The binder covers a stretch of Encephalitozoon POP5, a protein subunit of ribonucleases P and MRP, where helices lie alongside beta strands. The surface mixes aromatic and aliphatic side chains with charged and polar ones.

Target sequence: MVRIKARYIVVKLRFEGNGSMPGREMLGSVIRSRVCTDYGIHVLSMVGSLVVVEYLPHNQVAVVRCDAPACKYVLFTIATIGEVSDLKCSMSVLWVSGILKRAMRRILRYVEKERVRK

Starting minibinder, 71 residues: GEDEEEIEKIAKKAIKLFKKIAKKAKSPKKKKKIKRPTRNLLSNAKYMDAEDFKELVETMISAAEEFLKKS

Predicted starting complex, target first:
């Protein structure tokens, strides 16, 4: 029997206001809750392991870890979130990987590319 | 480049597919939600090659179809 594989979703976050962002645990909780709202309570068991494993609020980027079967639902929900804790936001998927190290390399490349442009 | 042209072709097809799925939704809220990913497709694409972008788009389209089936 094959173990359930993880997926690491690299997400760019943009919040309106002073640039302050929710905490790591709140971000994970909101995403999990919105997946259940979008697809019903039957998906709850599939997103129980969802967690924000990396969070760089200054760079407005995060890595969300979920089980592979949940990934498609998490991707759609992330792409359609418009607010977190009454703060308007938008989220963009930058990368999806089955390997955390690759997701982390992608974040570093993203951060460096954005620093050069700005 | 070659990837930029292919990515734009994929994005145009994806926008049409999201709109087609959204037309099947019976609620204005569901229609709007199904179309929301189209707002950022080209922005998403700037960080991946054409093959990865196609896979992401196909995955999101499949997820949108499942969202539509939920009452």
């Amino acid at each position: 029997m094959v173990r359930i594989k993880a997926r690491y979703i690299v997400v760019k976050l943009r919040f309106e206001g002073n640039g302050s962002m929710p905490g790591r645990e709140m971000l994970g909780s909101v995403i999990r809750s919105r997946v259940c709202t979008d697809y019903g309570i039957h998906v709850l068991s599939m997103v129980g392991s969802l967690v924000v494993v990396e969070y760089l609020p200054h760079n407005q980027v995060a890595v969300v870890r979920c089980d592979a079967p949940a990934c498609k639902y998490v991707l759609f929900t992330i792409a359609t979130i418009g607010e977190v804790s009454d703060l308007k936001c938008s989220m963009s998927v930058l990368w999806v990987s089955g390997i955390l190290k690759r997701a982390m390399r992608r974040i570093l490349r993203y951060v460096e590319k954005e620093r050069v442009r700005k | 480049g070659e990837d930029e042209e292919e990515i734009e072709k994929i994005a145009k097809k994806a926008i049409k597919l999201f709109k087609k799925i959204a037309k099947k939704a019976k609620s204005p809220k569901k229609k709007k939600k199904i179309k929301r990913p189209t707002r950022n497709l080209l922005s998403n694409a700037k960080y991946m090659d054409a093959e990865d972008f196609k896979e992401l788009v196909e995955t999101m389209i499949s997820a949108a179809e499942e969202f539509l089936k939920k009452s």

All structures and binding effects here are computed predictions, not experimental findings. Each step edits the best binder so far, called the parent.

Step 1. How does S62->D affect predicted binding?

Result: Binding is essentially unchanged. On binder helix 3, S62 hydrogen bonds to target K72, and aspartate turns that into a salt bridge. The charges suit each other, but the attraction may be offset by the cost of shedding water. The parent keeps serine.

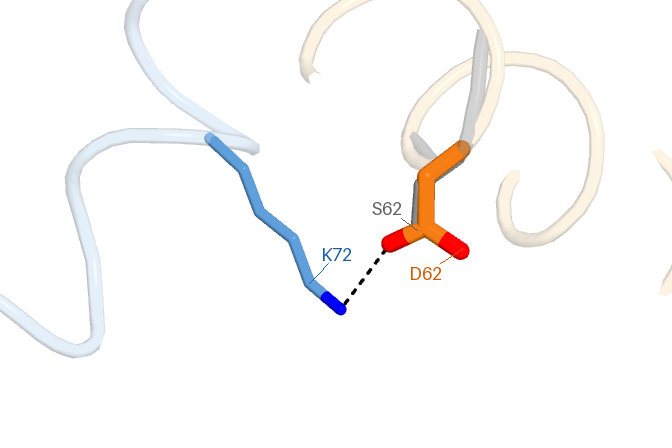
S62->D beside target K72, with the old side chain in gray, the new one in orange and target residues in blue. Only one of the repeated predictions is pictured each time, with dashes for its possible hydrogen bonds; the text follows the consensus of the predictions, so the two can differ.

Step 2. What is the net effect of F67->K on binding?

Result: A large predicted loss. F67, near the end of binder helix 3, rests against target D38, Y39 and F76. With lysine there, the binder cannot be placed reliably on the target. A flexible, charged chain is probably a poor substitute for a ring among aromatic neighbours. F67 stays.

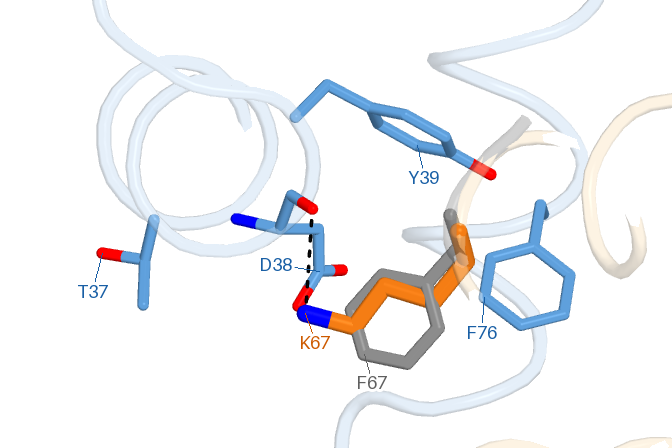
F67->K with target T37, D38, Y39 and F76.

Step 3. Does binding drop with R36->H?

Result: Yes, it is predicted to drop sharply. From binder helix 2, R36 lies against target T80 and hydrogen bonds to its backbone. The shorter histidine finds no lasting partner, and binder K33 loses its hold on target D38 and T80. New contacts, including binder F18 and I21 against target F76, suggest a shifted fit. The edit is dropped.

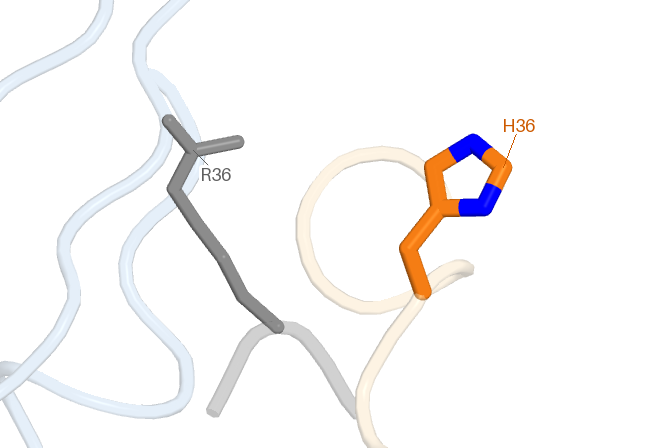
R36->H, with the old binder laid onto the new pose.

Step 4. Is L56->Y expected to increase affinity?

Result: Yes, an increase is expected. Tyrosine on helix 3 meets the same target residues as leucine did, L75 and V93. Elsewhere, binder M60 now touches target L75 and F76, and binder N44 hydrogen bonds to the backbone of target V93. Binder K46 also escapes the like charge of target R117, though binder Y47 and M48 give up contacts with target E114 and W95, respectively. The larger ring may seat the whole binder more favorably. This becomes the parent.

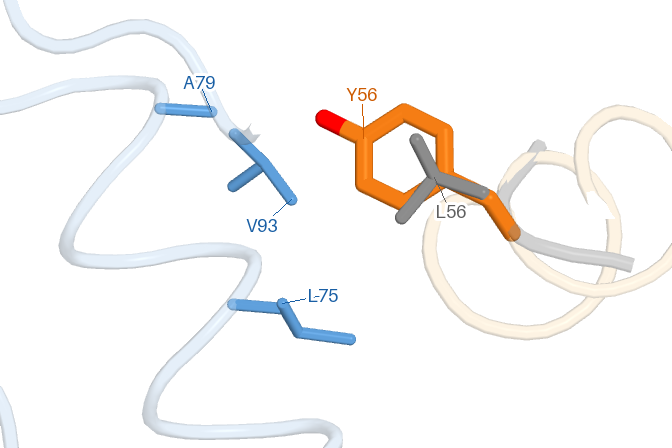
L56->Y with target L75, A79 and V93.

Step 5. What does P37->V do to binding?

Result: Predicted binding stays about level. P37, in binder helix 2, sits against target F76, A79 and T80. Valine keeps F76 and A79, while binder K33 loses its hydrogen bond to target T80. Either compact, nonpolar residue seems to fit, and the parent is unchanged.

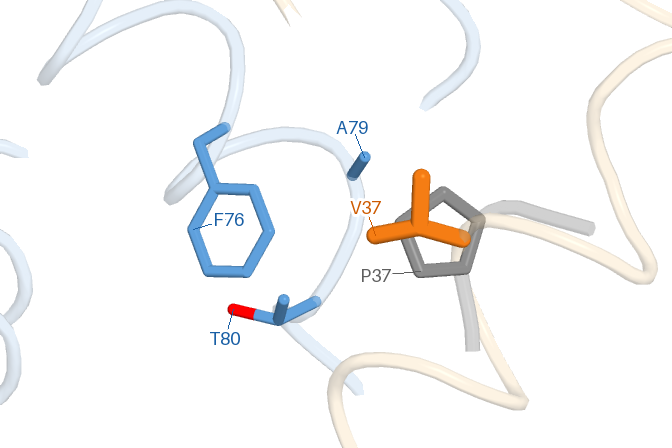
P37->V with target F76, A79 and T80.

Step 6. On balance, what comes of A64->F?

Result: A net loss in modelled binding. Both residues reach from helix 3 to target F76, but with phenylalanine present, binder P37 no longer touches that ring and binder K33 loses its hydrogen bond to target T80. Despite new contacts with target I81 and W95, the extra bulk may crowd an occupied space. Alanine stays.

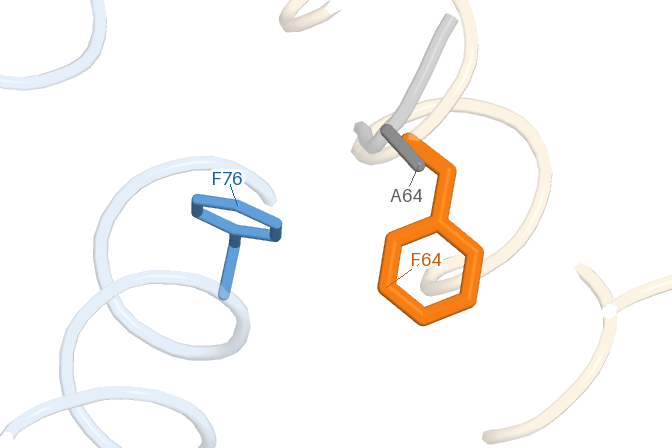
A64->F beside target F76.

Step 7. Does binding fall with P37->D/N40->S/F67->W/S71->N?

Result: Yes, the predicted fall is steep. No dependable bound arrangement emerges, so only the old contacts can guide us. Aspartate puts a charge where binder P37 met target F76 and A79, and tryptophan enlarges the ring facing target Y39. Binder N40 and S71 only grazed the target. The blame cannot be assigned to any one edit, and none is kept.

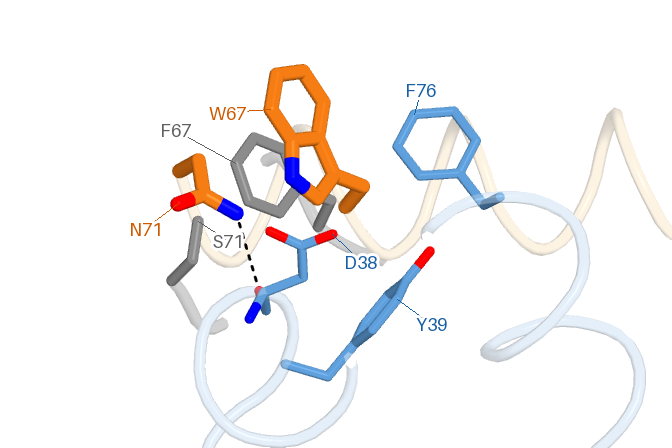
F67->W and S71->N with target D38, Y39 and F76.

Step 8. Should we expect higher affinity from A63->G?

Result: No; little change is expected. Glycine on helix 3 preserves the backbone hydrogen bond to target Y39 but lacks the methyl group that touched target K72 and F76. Binder S62 and E66 also lose their polar links to K72. New packing, including binder T59 against target C71 and L75, may compensate. The parent retains alanine.

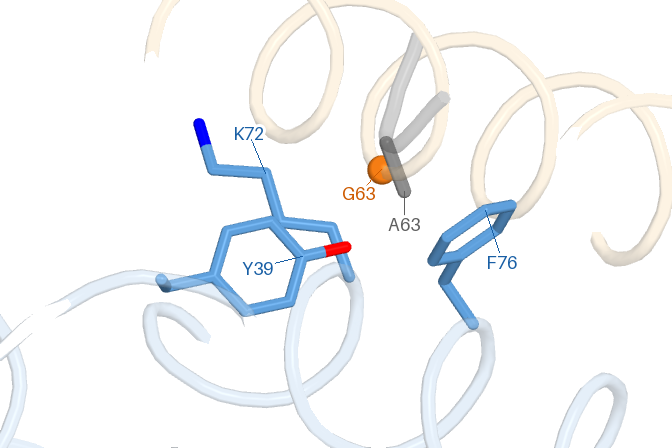
A63->G with target Y39, K72 and F76.

Step 9. How does binding respond to P37->V/S43->E/Y47->H/D52->E?

Result: Predicted binding improves. Binder D52 lay against target W95, whereas the longer glutamate reaches from helix 3 to form a salt bridge with target R106. On helix 2, H47 keeps tyrosine's contacts with target L94 and Y110 and adds a backbone hydrogen bond to R106. Binder E43 just brushes target R14, and V37 touches target F76. Engaging R106 is a plausible source of the gain, but only the valine has been tried alone, with a neutral outcome. All four edits carry forward.

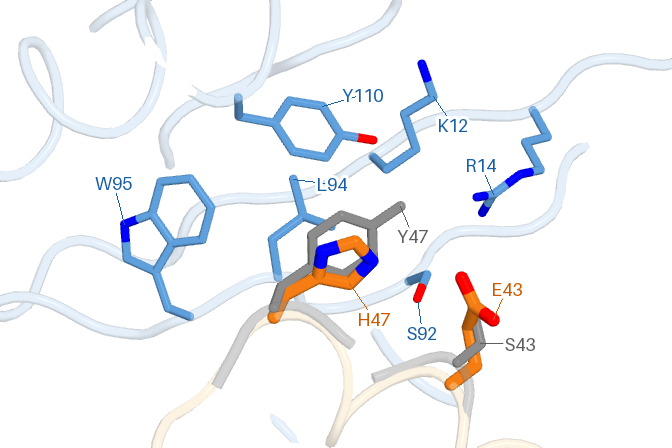
Y47->H and S43->E with target K12, R14, S92, L94, W95 and Y110.

Step 10. What is the overall effect of K33->F/E52->W/A64->F/F67->Q?

Result: A large loss in predicted binding, with no trustworthy model of the complex. The edits remove the charges that paired with target D38 and R106, repeat the bulky change from step 6, and replace the ring facing target Y39 and F76 with a polar amide. Any of these could contribute. The set is discarded.

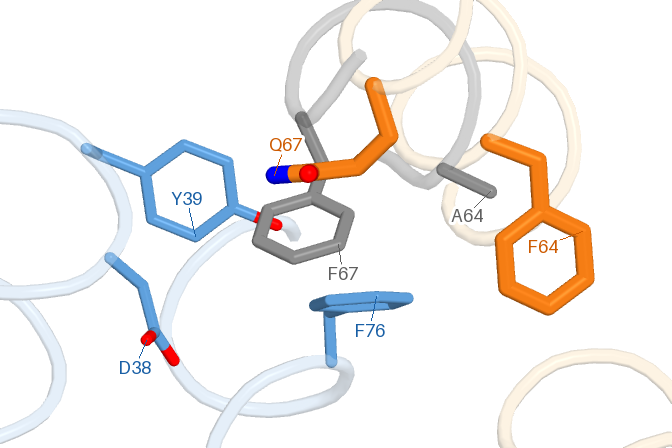
F67->Q and A64->F with target D38, Y39 and F76.

Step 11. Does E2->D weaken binding?

Result: No, it holds steady in the prediction. Position 2 lies on binder helix 1, and neither acid makes a persistent contact with the target. Shortening this side chain while keeping its charge presumably leaves the interface undisturbed. The parent stands.

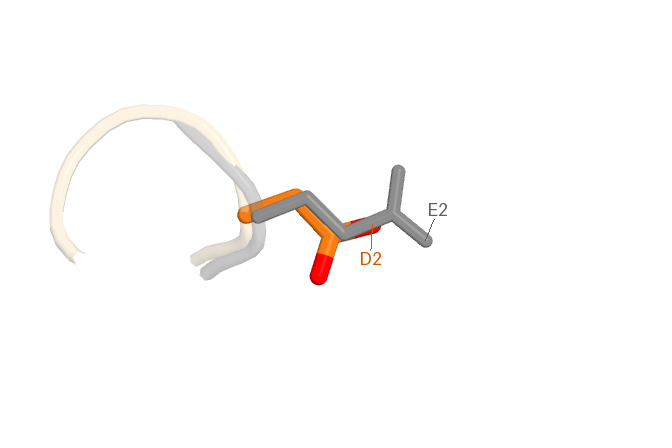
E2->D on the binder, with no target residue near enough to draw.

Step 12. Is N44->S likely to raise affinity?

Result: Yes, a rise is predicted. Serine on helix 2 hydrogen bonds to the backbone of target V93, just as asparagine did. The differences appear further along the helix: binder R36 recovers its hydrogen bond to the backbone of target T80 and touches target G82, while binder V37 reaches target A79. A shorter side chain making the same bond may let the helix settle closer. This is the new parent.

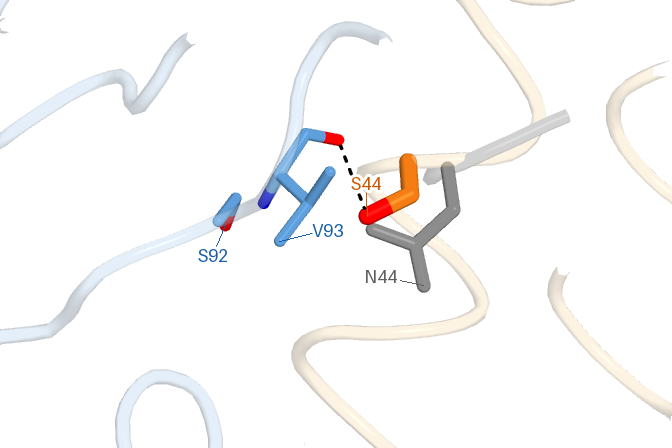
N44->S with target S92 and V93.

Step 13. How does binding fare with M48->Y?

Result: Modelled binding is impaired. From the loop between helices 2 and 3, binder M48 lies against target V93 and L94. Tyrosine trades V93 for W95, and binder V37 loses touch with target T80, although binder E43 gains a salt bridge to target K12. Flexible methionine may follow this strand better than a rigid ring can. It stays.

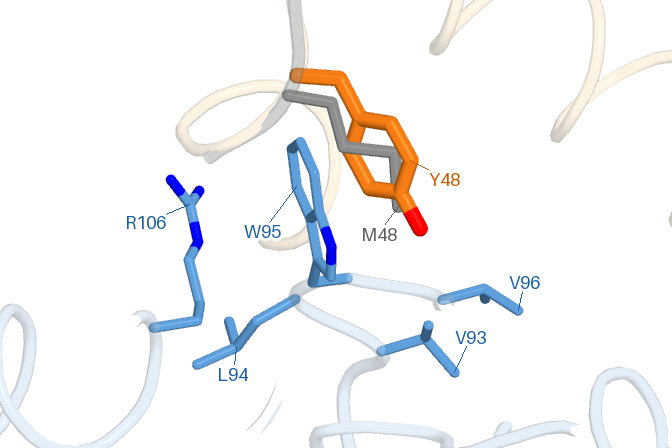
M48->Y with target V93, L94, W95, V96 and R106.

Step 14. What net change follows from H47->V?

Result: No real change in computed binding. Valine keeps the contact with target L94 and the backbone hydrogen bond to target R106, and also touches target Y110. A backbone bond needs no particular side chain, which may explain the tolerance here. Histidine remains in the parent.

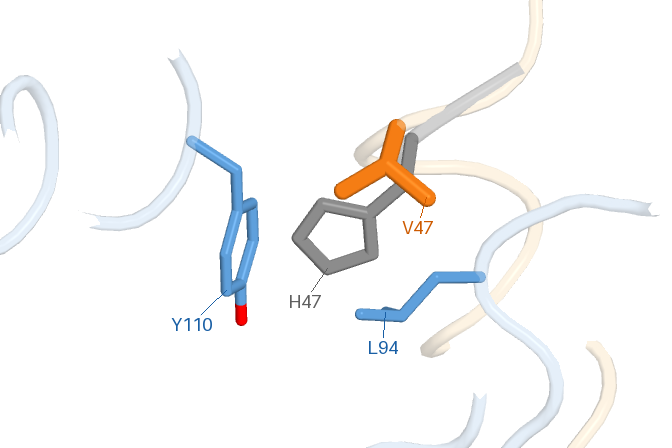
H47->V with target L94 and Y110.

Step 15. Does binding decline with K33->R/H47->L/E52->W/E66->M?

Result: Yes, a large decline is predicted. Binder W52 exchanges the salt bridge to target R106 for packing against target W95 and V96. On the same helix, M66 touches target Y39 and Y73 but gives up glutamate's salt bridge to K72 and hydrogen bond to Y73. Binder R33 still pairs with target D38, yet sits near the like charge of target R34, while binder L47 behaves much as valine did. Lost charge pairs and added repulsion are plausible causes, though this step cannot separate them. Nothing carries forward.

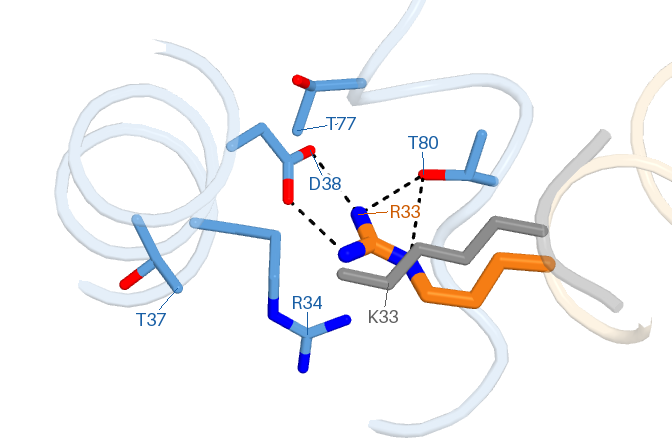
K33->R with target R34, T37, D38, T77 and T80.

Step 16. Is greater affinity expected from N40->M/H47->L/Y56->F/A64->R?

Result: No; a large decrease is expected. In this parent, N40 on helix 2 hydrogen bonds to target S92 and to the backbone of target A79 and M91. Methionine fills the site but cannot supply those bonds. Binder R64 brings bulk and charge against target F76, while binder F56 and L47 preserve their predecessors' contacts. Positions 40 and 64 are the likelier culprits, but neither edit is isolated. The parent is retained.

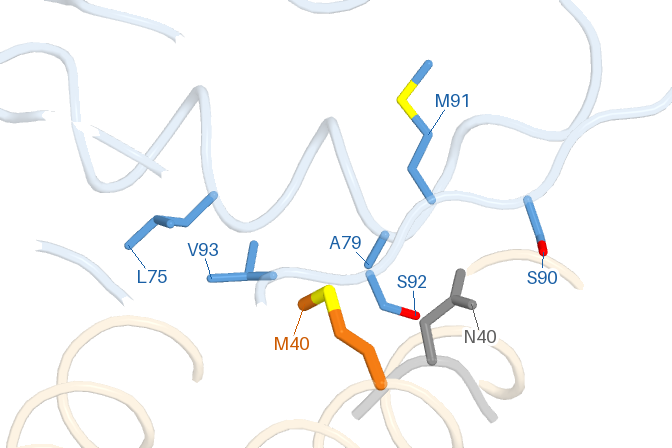
N40->M with target L75, A79, S90, M91, S92 and V93.

Step 17. What is the binding outcome of F67->I?

Result: Predicted binding is weaker. Isoleucine still meets target Y39 and F76 but no longer reaches D38. Binder K70 gains a hydrogen bond to the backbone of target Y39, while binder K33 comes near the positive charge of target R34. A branched hydrophobic residue seems to do only part of the flat ring's job, so phenylalanine stays.

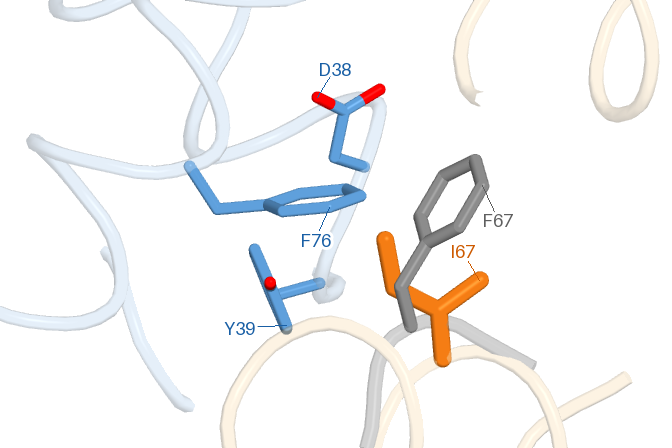
F67->I with target D38, Y39 and F76.

The best design is the parent made in step 12, which is predicted to bind far better than the starting binder. It carries P37->V/S43->E/N44->S/Y47->H/D52->E/L56->Y.

Final sequence: GEDEEEIEKIAKKAIKLFKKIAKKAKSPKKKKKIKRVTRNLLESAKHMDAEEFKEYVETMISAAEEFLKKS

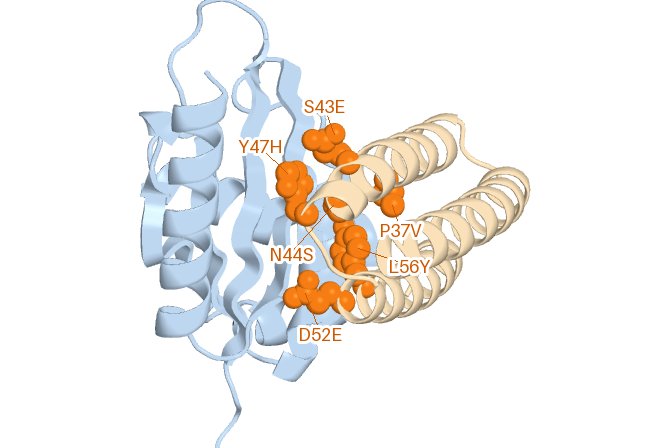
The final complex, with the target in pale blue, the binder in pale orange and the side chains that differ from the start as orange spheres.

What does this target want from a binder? The predictions favor a hydrophobic centre with carefully sized side chains. On binder helix 3, that means phenylalanine at 67 against target Y39 and F76, a small residue at 64, methionine at 60 over target L75 and F76, and tyrosine at 56 against target L75 and V93. A compact nonpolar residue at binder position 37 and a flexible methionine at 48 complete the packing.

Along helix 2, the favored side chains hydrogen bond to the target's backbone: a long arginine at 36, asparagine at 40 and a short serine at 44. Around them, binder K33, E43, E52 and E66 pair with target D38, R14, R106 and K72, respectively. The support for these charges and for N40 is less direct, because they were only edited in combination. Binder positions 2, 47, 62 and 63 tolerate the single edits tried.

The predictions argue against replacing the ring at binder position 67 with a charged or branched side chain, swapping arginine for histidine at 36, or adding aromatic bulk at 48 or 64. More tentatively, they also discourage trading salt bridges and hydrogen bonds for extra hydrophobic contact.